Target, hydroxymyristoyl-ACP dehydratase from Xanthocytophaga (possibly a single domain of the protein): MLINNLYTILQFEHQEKIEVSAQINVSHPIFKGHFPSMPILPGVCMVQLVKELIEEVHPHQTLLTHAGNIKFLSVINPEINDKVKVTIEIRNSDTNTITFTSSISQDQTIVFKFTGQLQNI

Starting minibinder, 63 residues: DDNVTIEDVKEEAEGFSEEYVEENIKLGNELMAKLTKKRKIKIIKALIKSGKGKAEVSDEEEQ

A model of the two together, with the target as the first chain:
Amino acid sequence: MLINNLYTILQFEHQEKIEVSAQINVSHPIFKGHFPSMPILPGVCMVQLVKELIEEVHPHQTLLTHAGNIKFLSVINPEINDKVKVTIEIRNSDTNTITFTSSISQDQTIVFKFTGQLQNI
Amino acid sequence: DDNVTIEDVKEEAEGFSEEYVEENIKLGNELMAKLTKKRKIKIIKALIKSGKGKAEVSDEEEQ
């Protein structure tokens, strides 16, 4: 669980889209190993954040059943900029399945894009 | 066994510590347990490469 550990949620809105502002905890131990000379947010942590945010509004444990496009467009150094904005659009959902698109940005620049499908466990 | 191993991603692992690569493999296998091994390998390669630059995986090109 990365929320309230690696990330602190600053603002959470869910009108038609999930729109979240979060702060990266630059003091988190993960940055000791990744990397000793310069903290870089791991790509897997971006994927996991999107999943956890979807699970905030869809309160079931899920697993990815489809990972469509995943794009890491820039590295994130939380010592330079520790703020991220996450936007998630639920494209389709049924009883057990959620199809979504998402992006993470810093200062209006998209750094990560991720399209996929989650299924209830 | 559908889990990705370090042998599956050895070229992408060059230039990274073993701990970094192993953690990406472990977390990737857990997160993507329902995906095919072939798909997990593509994504875990991108997860590893994202630590130093741009990386991407397109939708199933099958396409």

The site on the target comprises a patch around H34 and F35, a helix carrying V44, V47 and K51, and strand segments between L63 and F72. Binder helix 2 lies against the patch and the helix, and the loop after it rests on target L63 to H66. Binder helix 3 covers target G43, V44, I70 and F72, while a binder strand pairs with the backbone of the last two. All structures and effects reported here come from computational prediction of the interface, and none is measured. Each variant is compared with the template, the best design up to that point, and edits always name binder residues.

The first variant is Y20V+E56D. Y20 in helix 2 rests on target H34, and E56 in the strand lies against target K71. It ranks worse than the starting design. V20 touches target G33 and H34, and D56 stays on K71. Both side chains are smaller and may cover their partners less well.

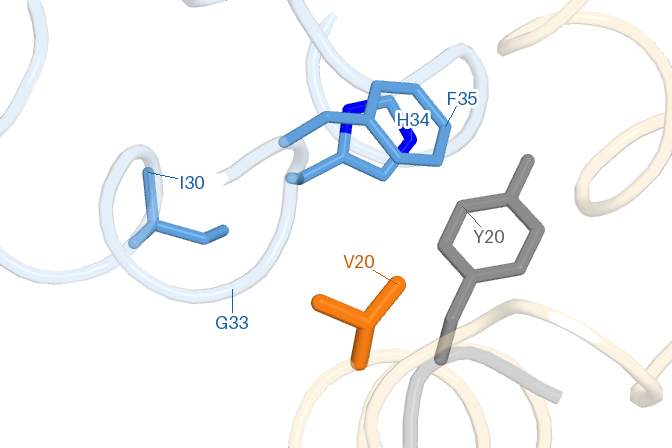
Y20V near target G33, H34 and F35, with the old side chain gray, the new one orange and target residues blue. Each close-up shows one of several predicted models, with close polar atoms joined by dashes; the text counts only contacts that most of the models share.

K34E+L35T alters the loop after helix 2, where K34 lies on target L63 and T65, and L35 on target T65 and H66. The result is a worse rank. E34 retains only T65, and T35 merely grazes target L64 and T65, suggesting that shorter polar residues leave this surface partly uncovered.

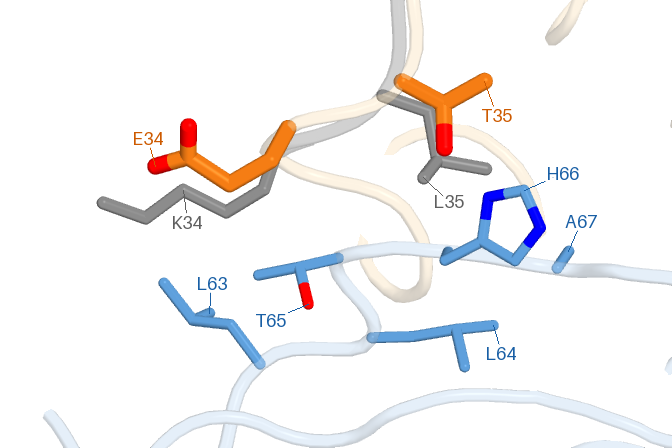
K34E and L35T beside target L63 to A67.

In L31I+A33K+L35A, the residues replaced are L31, against target V47 and K51; A33, at the fringe of target L63; and L35 again. This variant ranks worse. I31 contacts target V47, Q48 and L64, with a backbone hydrogen bond to L64, and K33 reaches L63. A35 is left almost without contact, a loss that may outweigh those gains.

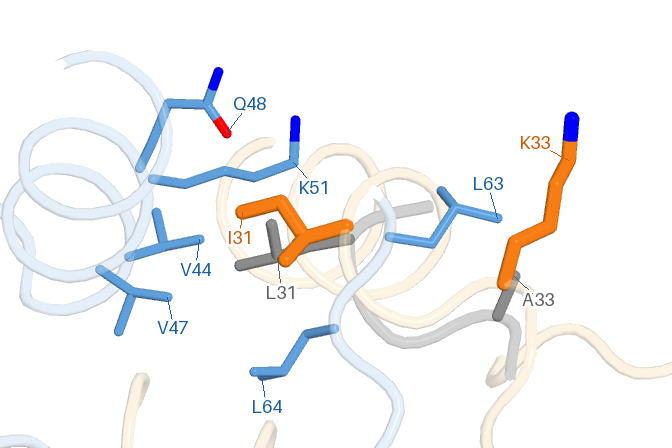
L31I and A33K with target V47, Q48, K51, L63 and L64.

N24L+K34T+A55Q changes N24, which skims target V44, along with loop residue K34 and strand residue A55, which sits on target F72 and pairs with its backbone. The rank is far worse. No reliable binding pose is predicted, so contacts cannot show which edit is responsible.

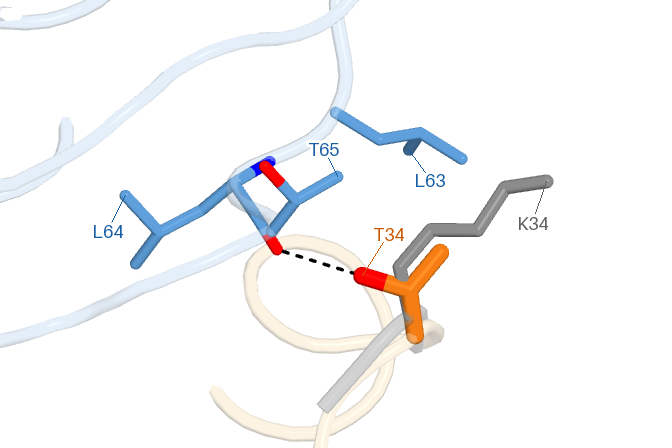
K34T near target L63, L64 and T65.

E23L+S58L involves two residues that scarcely engage the target. E23 in helix 2 has no consistent partner, and S58 in the strand brushes target G68 and N69. The variant ranks better and becomes the template. L23 settles on target I30 and P42, while L58 remains peripheral. A new hydrophobic contact in place of an idle charge is the likelier source of the gain, although the edits are not separated.

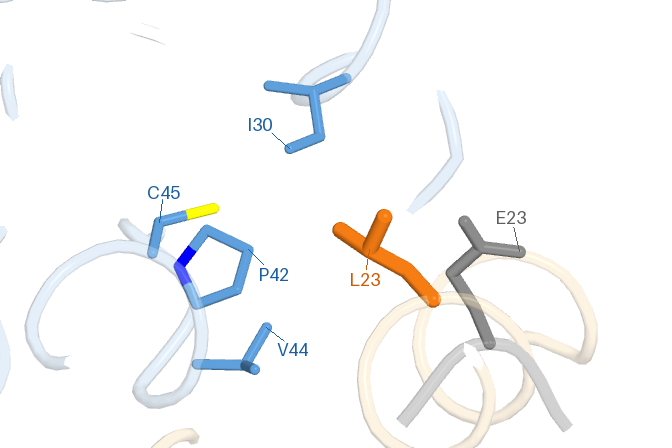
E23L with target I30, P42, V44 and C45.

A33L+V57M enlarges A33, beside target L63, and V57, whose backbone pairs with target I70. It ranks far worse. L33 lies on L63, and M57 keeps the pairing while touching target A67 and I70. Elsewhere, binder L31, L35 and R39 lose contacts with target Q48, L64 and G68, respectively. The added bulk may push neighboring parts of the binder out of place.

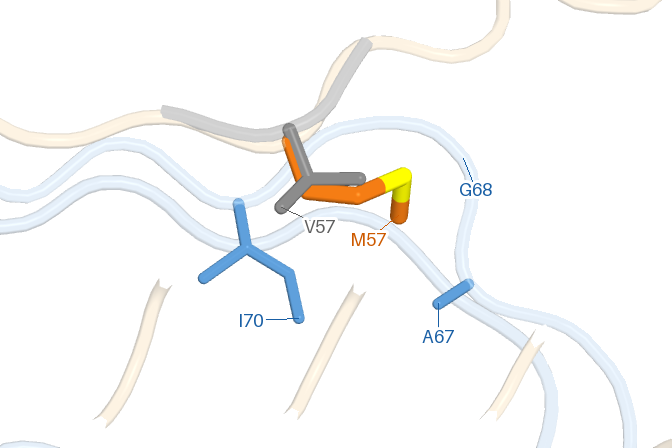
V57M with target A67, G68 and I70.

L23V+S50Y replaces the leucine on target I30 and P42 and the helix 3 serine on target F72. The pair ranks worse than the template. Y50 spreads across target P42, G43, M46, F72, S74 and V75 and hydrogen-bonds to the backbone of S74 and I76. However, V23 loses P42, and binder F16 and A55 leave target F35 and F72. The shorter residue at 23, crowding by the tyrosine, or both could be responsible.

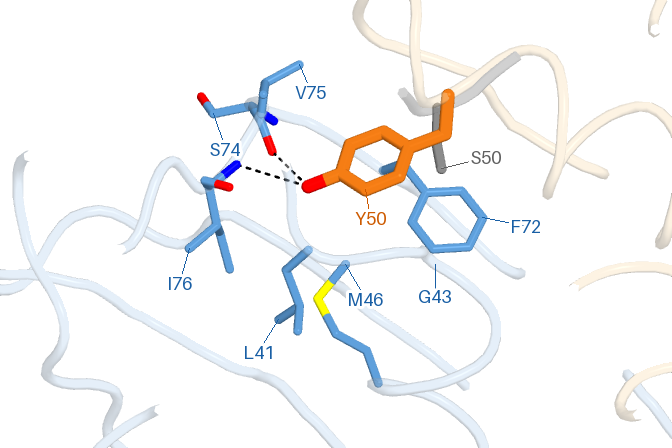
S50Y among target G43, M46, F72, S74, V75 and I76.

Next is N24H+K54E. In this template N24 touches target V44 and hydrogen-bonds to its backbone, while loop residue K54 lies on target L73. The variant ranks better, and both edits are carried forward. H24 contacts target P42 and V44 and bonds to the backbone of G43 and V44, whereas E54 simply keeps L73. Histidine plausibly suits the start of this target helix, offering a ring for packing and nitrogens for hydrogen bonding.

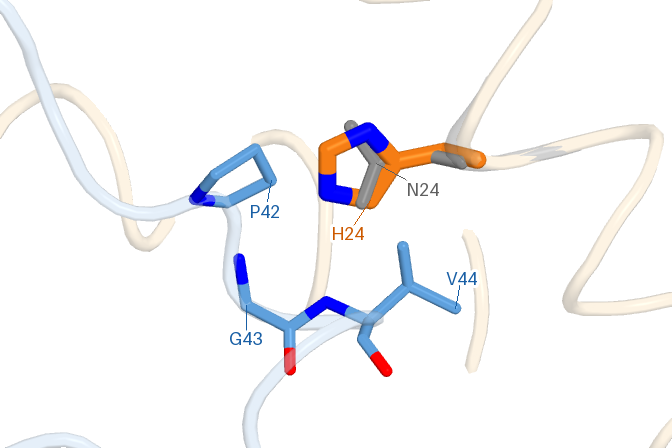
N24H with target P42, G43 and V44.

K52S+E54K shortens K52, at the edge of target V75, and restores lysine opposite target L73. The rank is essentially unchanged, and the template stays. Both positions keep their contacts. The apparent indifference to charge at 54 points to H24 as the source of the preceding gain, though K52S keeps this from being a clean test.

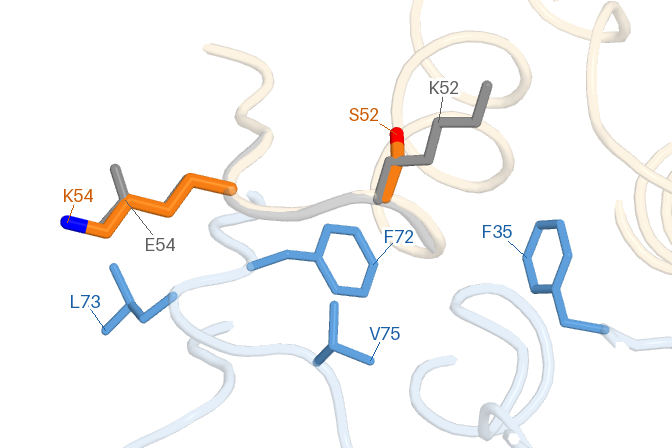
E54K and K52S near target F72, L73 and V75.

K34N+E56K replaces K34, which lies on target L63 and T65 and now hydrogen-bonds to target Q119, and E56, next to target K71. This combination ranks worse. N34 holds only L63, and K56 remains against K71. Lost reach in the loop and repulsion between the adjacent lysines are both plausible costs.

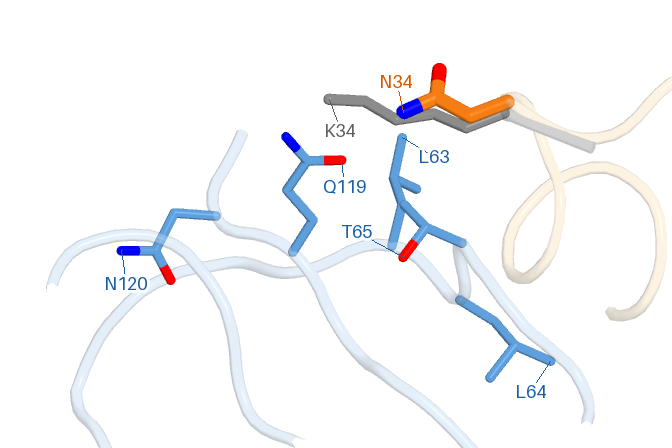
K34N with target L63, T65, Q119 and N120.

E19D+L58P changes E19, a helix 2 residue with no regular target partner, and L58, just within reach of target G68 and N69. It ranks about level with the template and is not adopted. D19 and P58 are as peripheral as their predecessors, so neither side chain appears to matter much.

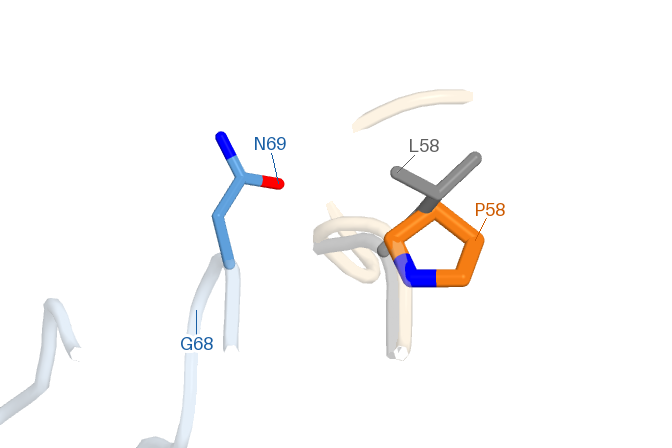
L58P beside target G68 and N69.

In Y20S+A55I, the original residues are Y20, now on target H34 and P42, and A55, paired with target F72. A far worse rank follows. S20 loses P42, and I55 moves to target L73 while binder E56 takes over the backbone pairing with F72. Binder L23 and H24 also lose contacts. The strand appears to slip out of register, perhaps because isoleucine does not fit where alanine did, and removing the ring at 20 may add to the cost.

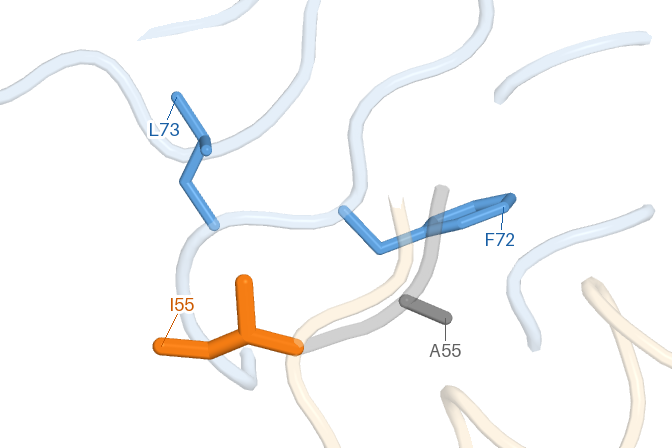
A55I with target F72 and L73.

L23E+S50Y+L58S restores the starting residues at 23 and 58 and again places tyrosine over target F72. The template's L23 covers target I30, P42 and V44, while L58 contributes little contact. The variant ranks far worse. E23 finds no stable partner, S58 stays marginal, and Y50 makes the same broad contacts as before. Binder H24 loses its hydrogen bonds to the target backbone, and V57 pairs with target F72. Tyrosine evidently does not make up for the other changes, and may itself disturb the fit.

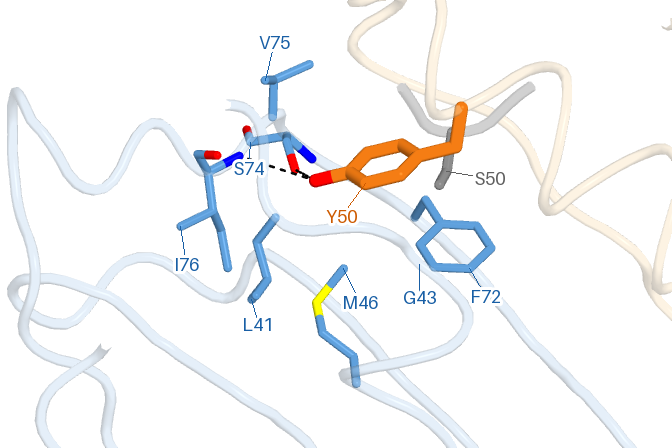
S50Y with target L41, G43, M46, F72 and S74 to I76.

G51A+K52Y+E56N alters G51, loosely near target F35, I40 and V75; K52, near V75; and E56, on target K71. It ranks worse. A51 gains contact with I40, Y52 remains marginal, and N56 only skims target I70 to F72. Binder H24 also loses its bond to target G43. Removing the negative charge beside K71 is one possible cause.

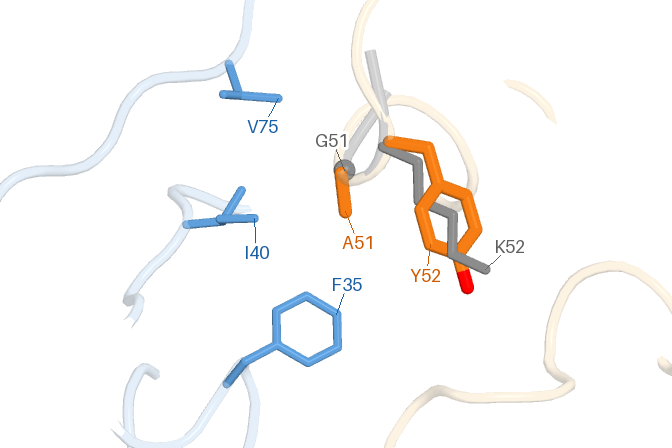
G51A and K52Y near target F35, I40 and V75.

L27D+K34L+L35V replaces L27, the helix 2 residue on target V44, together with the loop pair that covers target L63 and T65. The design ranks far worse, and its placement on the target is uncertain. A carboxylate against valine would be unfavorable, and leucine at 34 cannot supply the side-chain hydrogen bond to target Q119, but these remain chemical inferences.

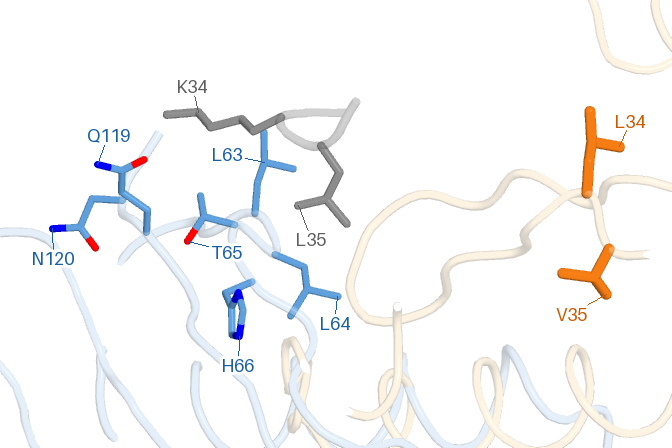
K34L and L35V, laid onto the template's pose, with target L63 to H66, Q119 and N120.

L27A+L31K changes L27, on target V44, and L31, which now touches target Q48 and K51 and bonds to the backbone of L64. This too ranks far worse. A27 still touches V44, while K31 contacts V44 and hydrogen-bonds to Q48 but loses K51 and the L64 bond. Binder S17 also leaves target G33. Less hydrophobic cover and a positive charge near target K51 probably both count against it.

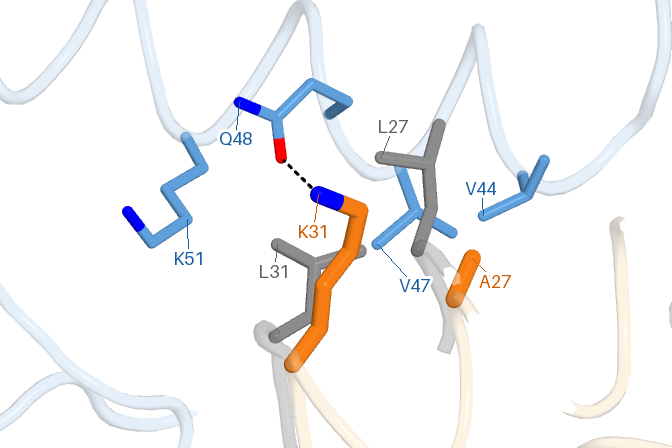
L31K and L27A with target V44, V47, Q48 and K51.

E22K+L31M+L58S combines edits at E22, which has no lasting target contact; L31, on target Q48 and K51; and L58, at the margin of target G68 and N69. It ranks better and replaces the template. M31 keeps leucine's contacts, including the backbone bond to target L64, and adds V47. Binder L47 also gains target V47 and I70. Since K22 and S58 remain peripheral, the flexible, nonpolar methionine is the probable contributor, though it is not tested alone.

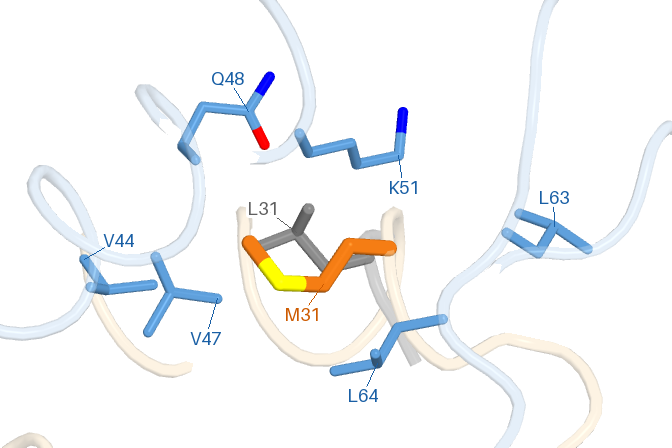
L31M with target V47, Q48, K51 and L64.

L23Q+M31Y replaces the leucine on target I30, P42 and V44 and the methionine on target V47, Q48 and K51. The outcome is a far worse rank. Q23 keeps only I30. Y31 hydrogen-bonds to Q48 but loses V47, and binder L47 loses target V47 and I70. The new polar bond seems a poor exchange for hydrophobic packing in both places.

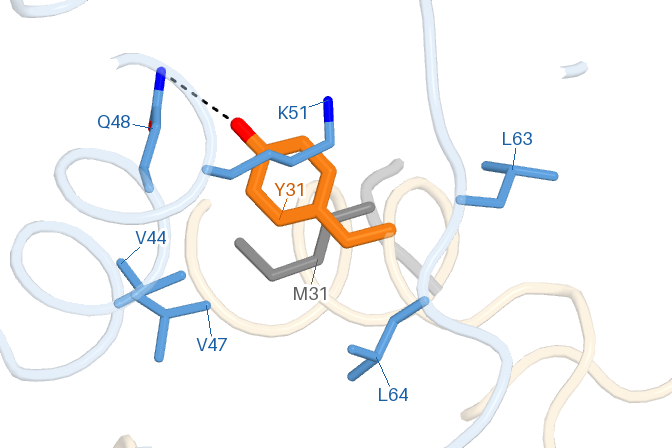
M31Y with target V47, Q48, K51 and L64.

The best design overall differs from the start by E22K+E23L+N24H+L31M+K54E, with position 58 back at serine. It ranks far better than the starting design, and its interface is predicted with confidence.

Final sequence: DDNVTIEDVKEEAEGFSEEYVKLHIKLGNEMMAKLTKKRKIKIIKALIKSGKGEAEVSDEEEQ

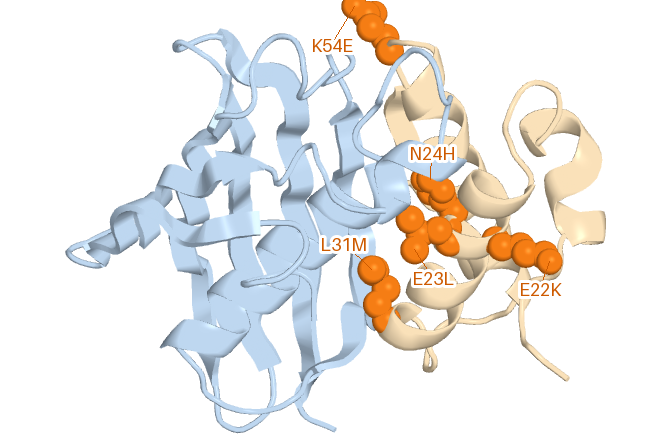
The final complex, with the target pale blue, the binder pale orange and side chains that differ from the start as orange spheres.

The predictions favor a continuous, largely hydrophobic face on binder helix 2, although every variant combines edits and single-position preferences are therefore inferred. That face has an aromatic residue at 20 on target H34 and P42, leucine at 23 on target I30, P42 and V44, leucine at 27 on target V44, and methionine at 31 on target V47, Q48 and K51. Histidine at 24 adds hydrogen bonds to the backbone of target G43 and V44. In the following loop, K34 and L35 provide the reach to cover target L63 and T65, while L47 in helix 3 joins the packing on target V44, V47, I70 and F72.

The predictions also favor a binder strand held in register with target I70 and F72, with alanine at 55, valine at 57 and glutamate at 56 beside target K71. Binder positions 19, 54 and 58 appear tolerant. Changes to avoid, judging by the lower-ranked variants, are smaller or polar residues at 20, 23, 27 and 35, replacement of K34 or E56, lysine or tyrosine at 31, and added bulk at 50, 55 or 57, even when the larger side chain makes new contacts.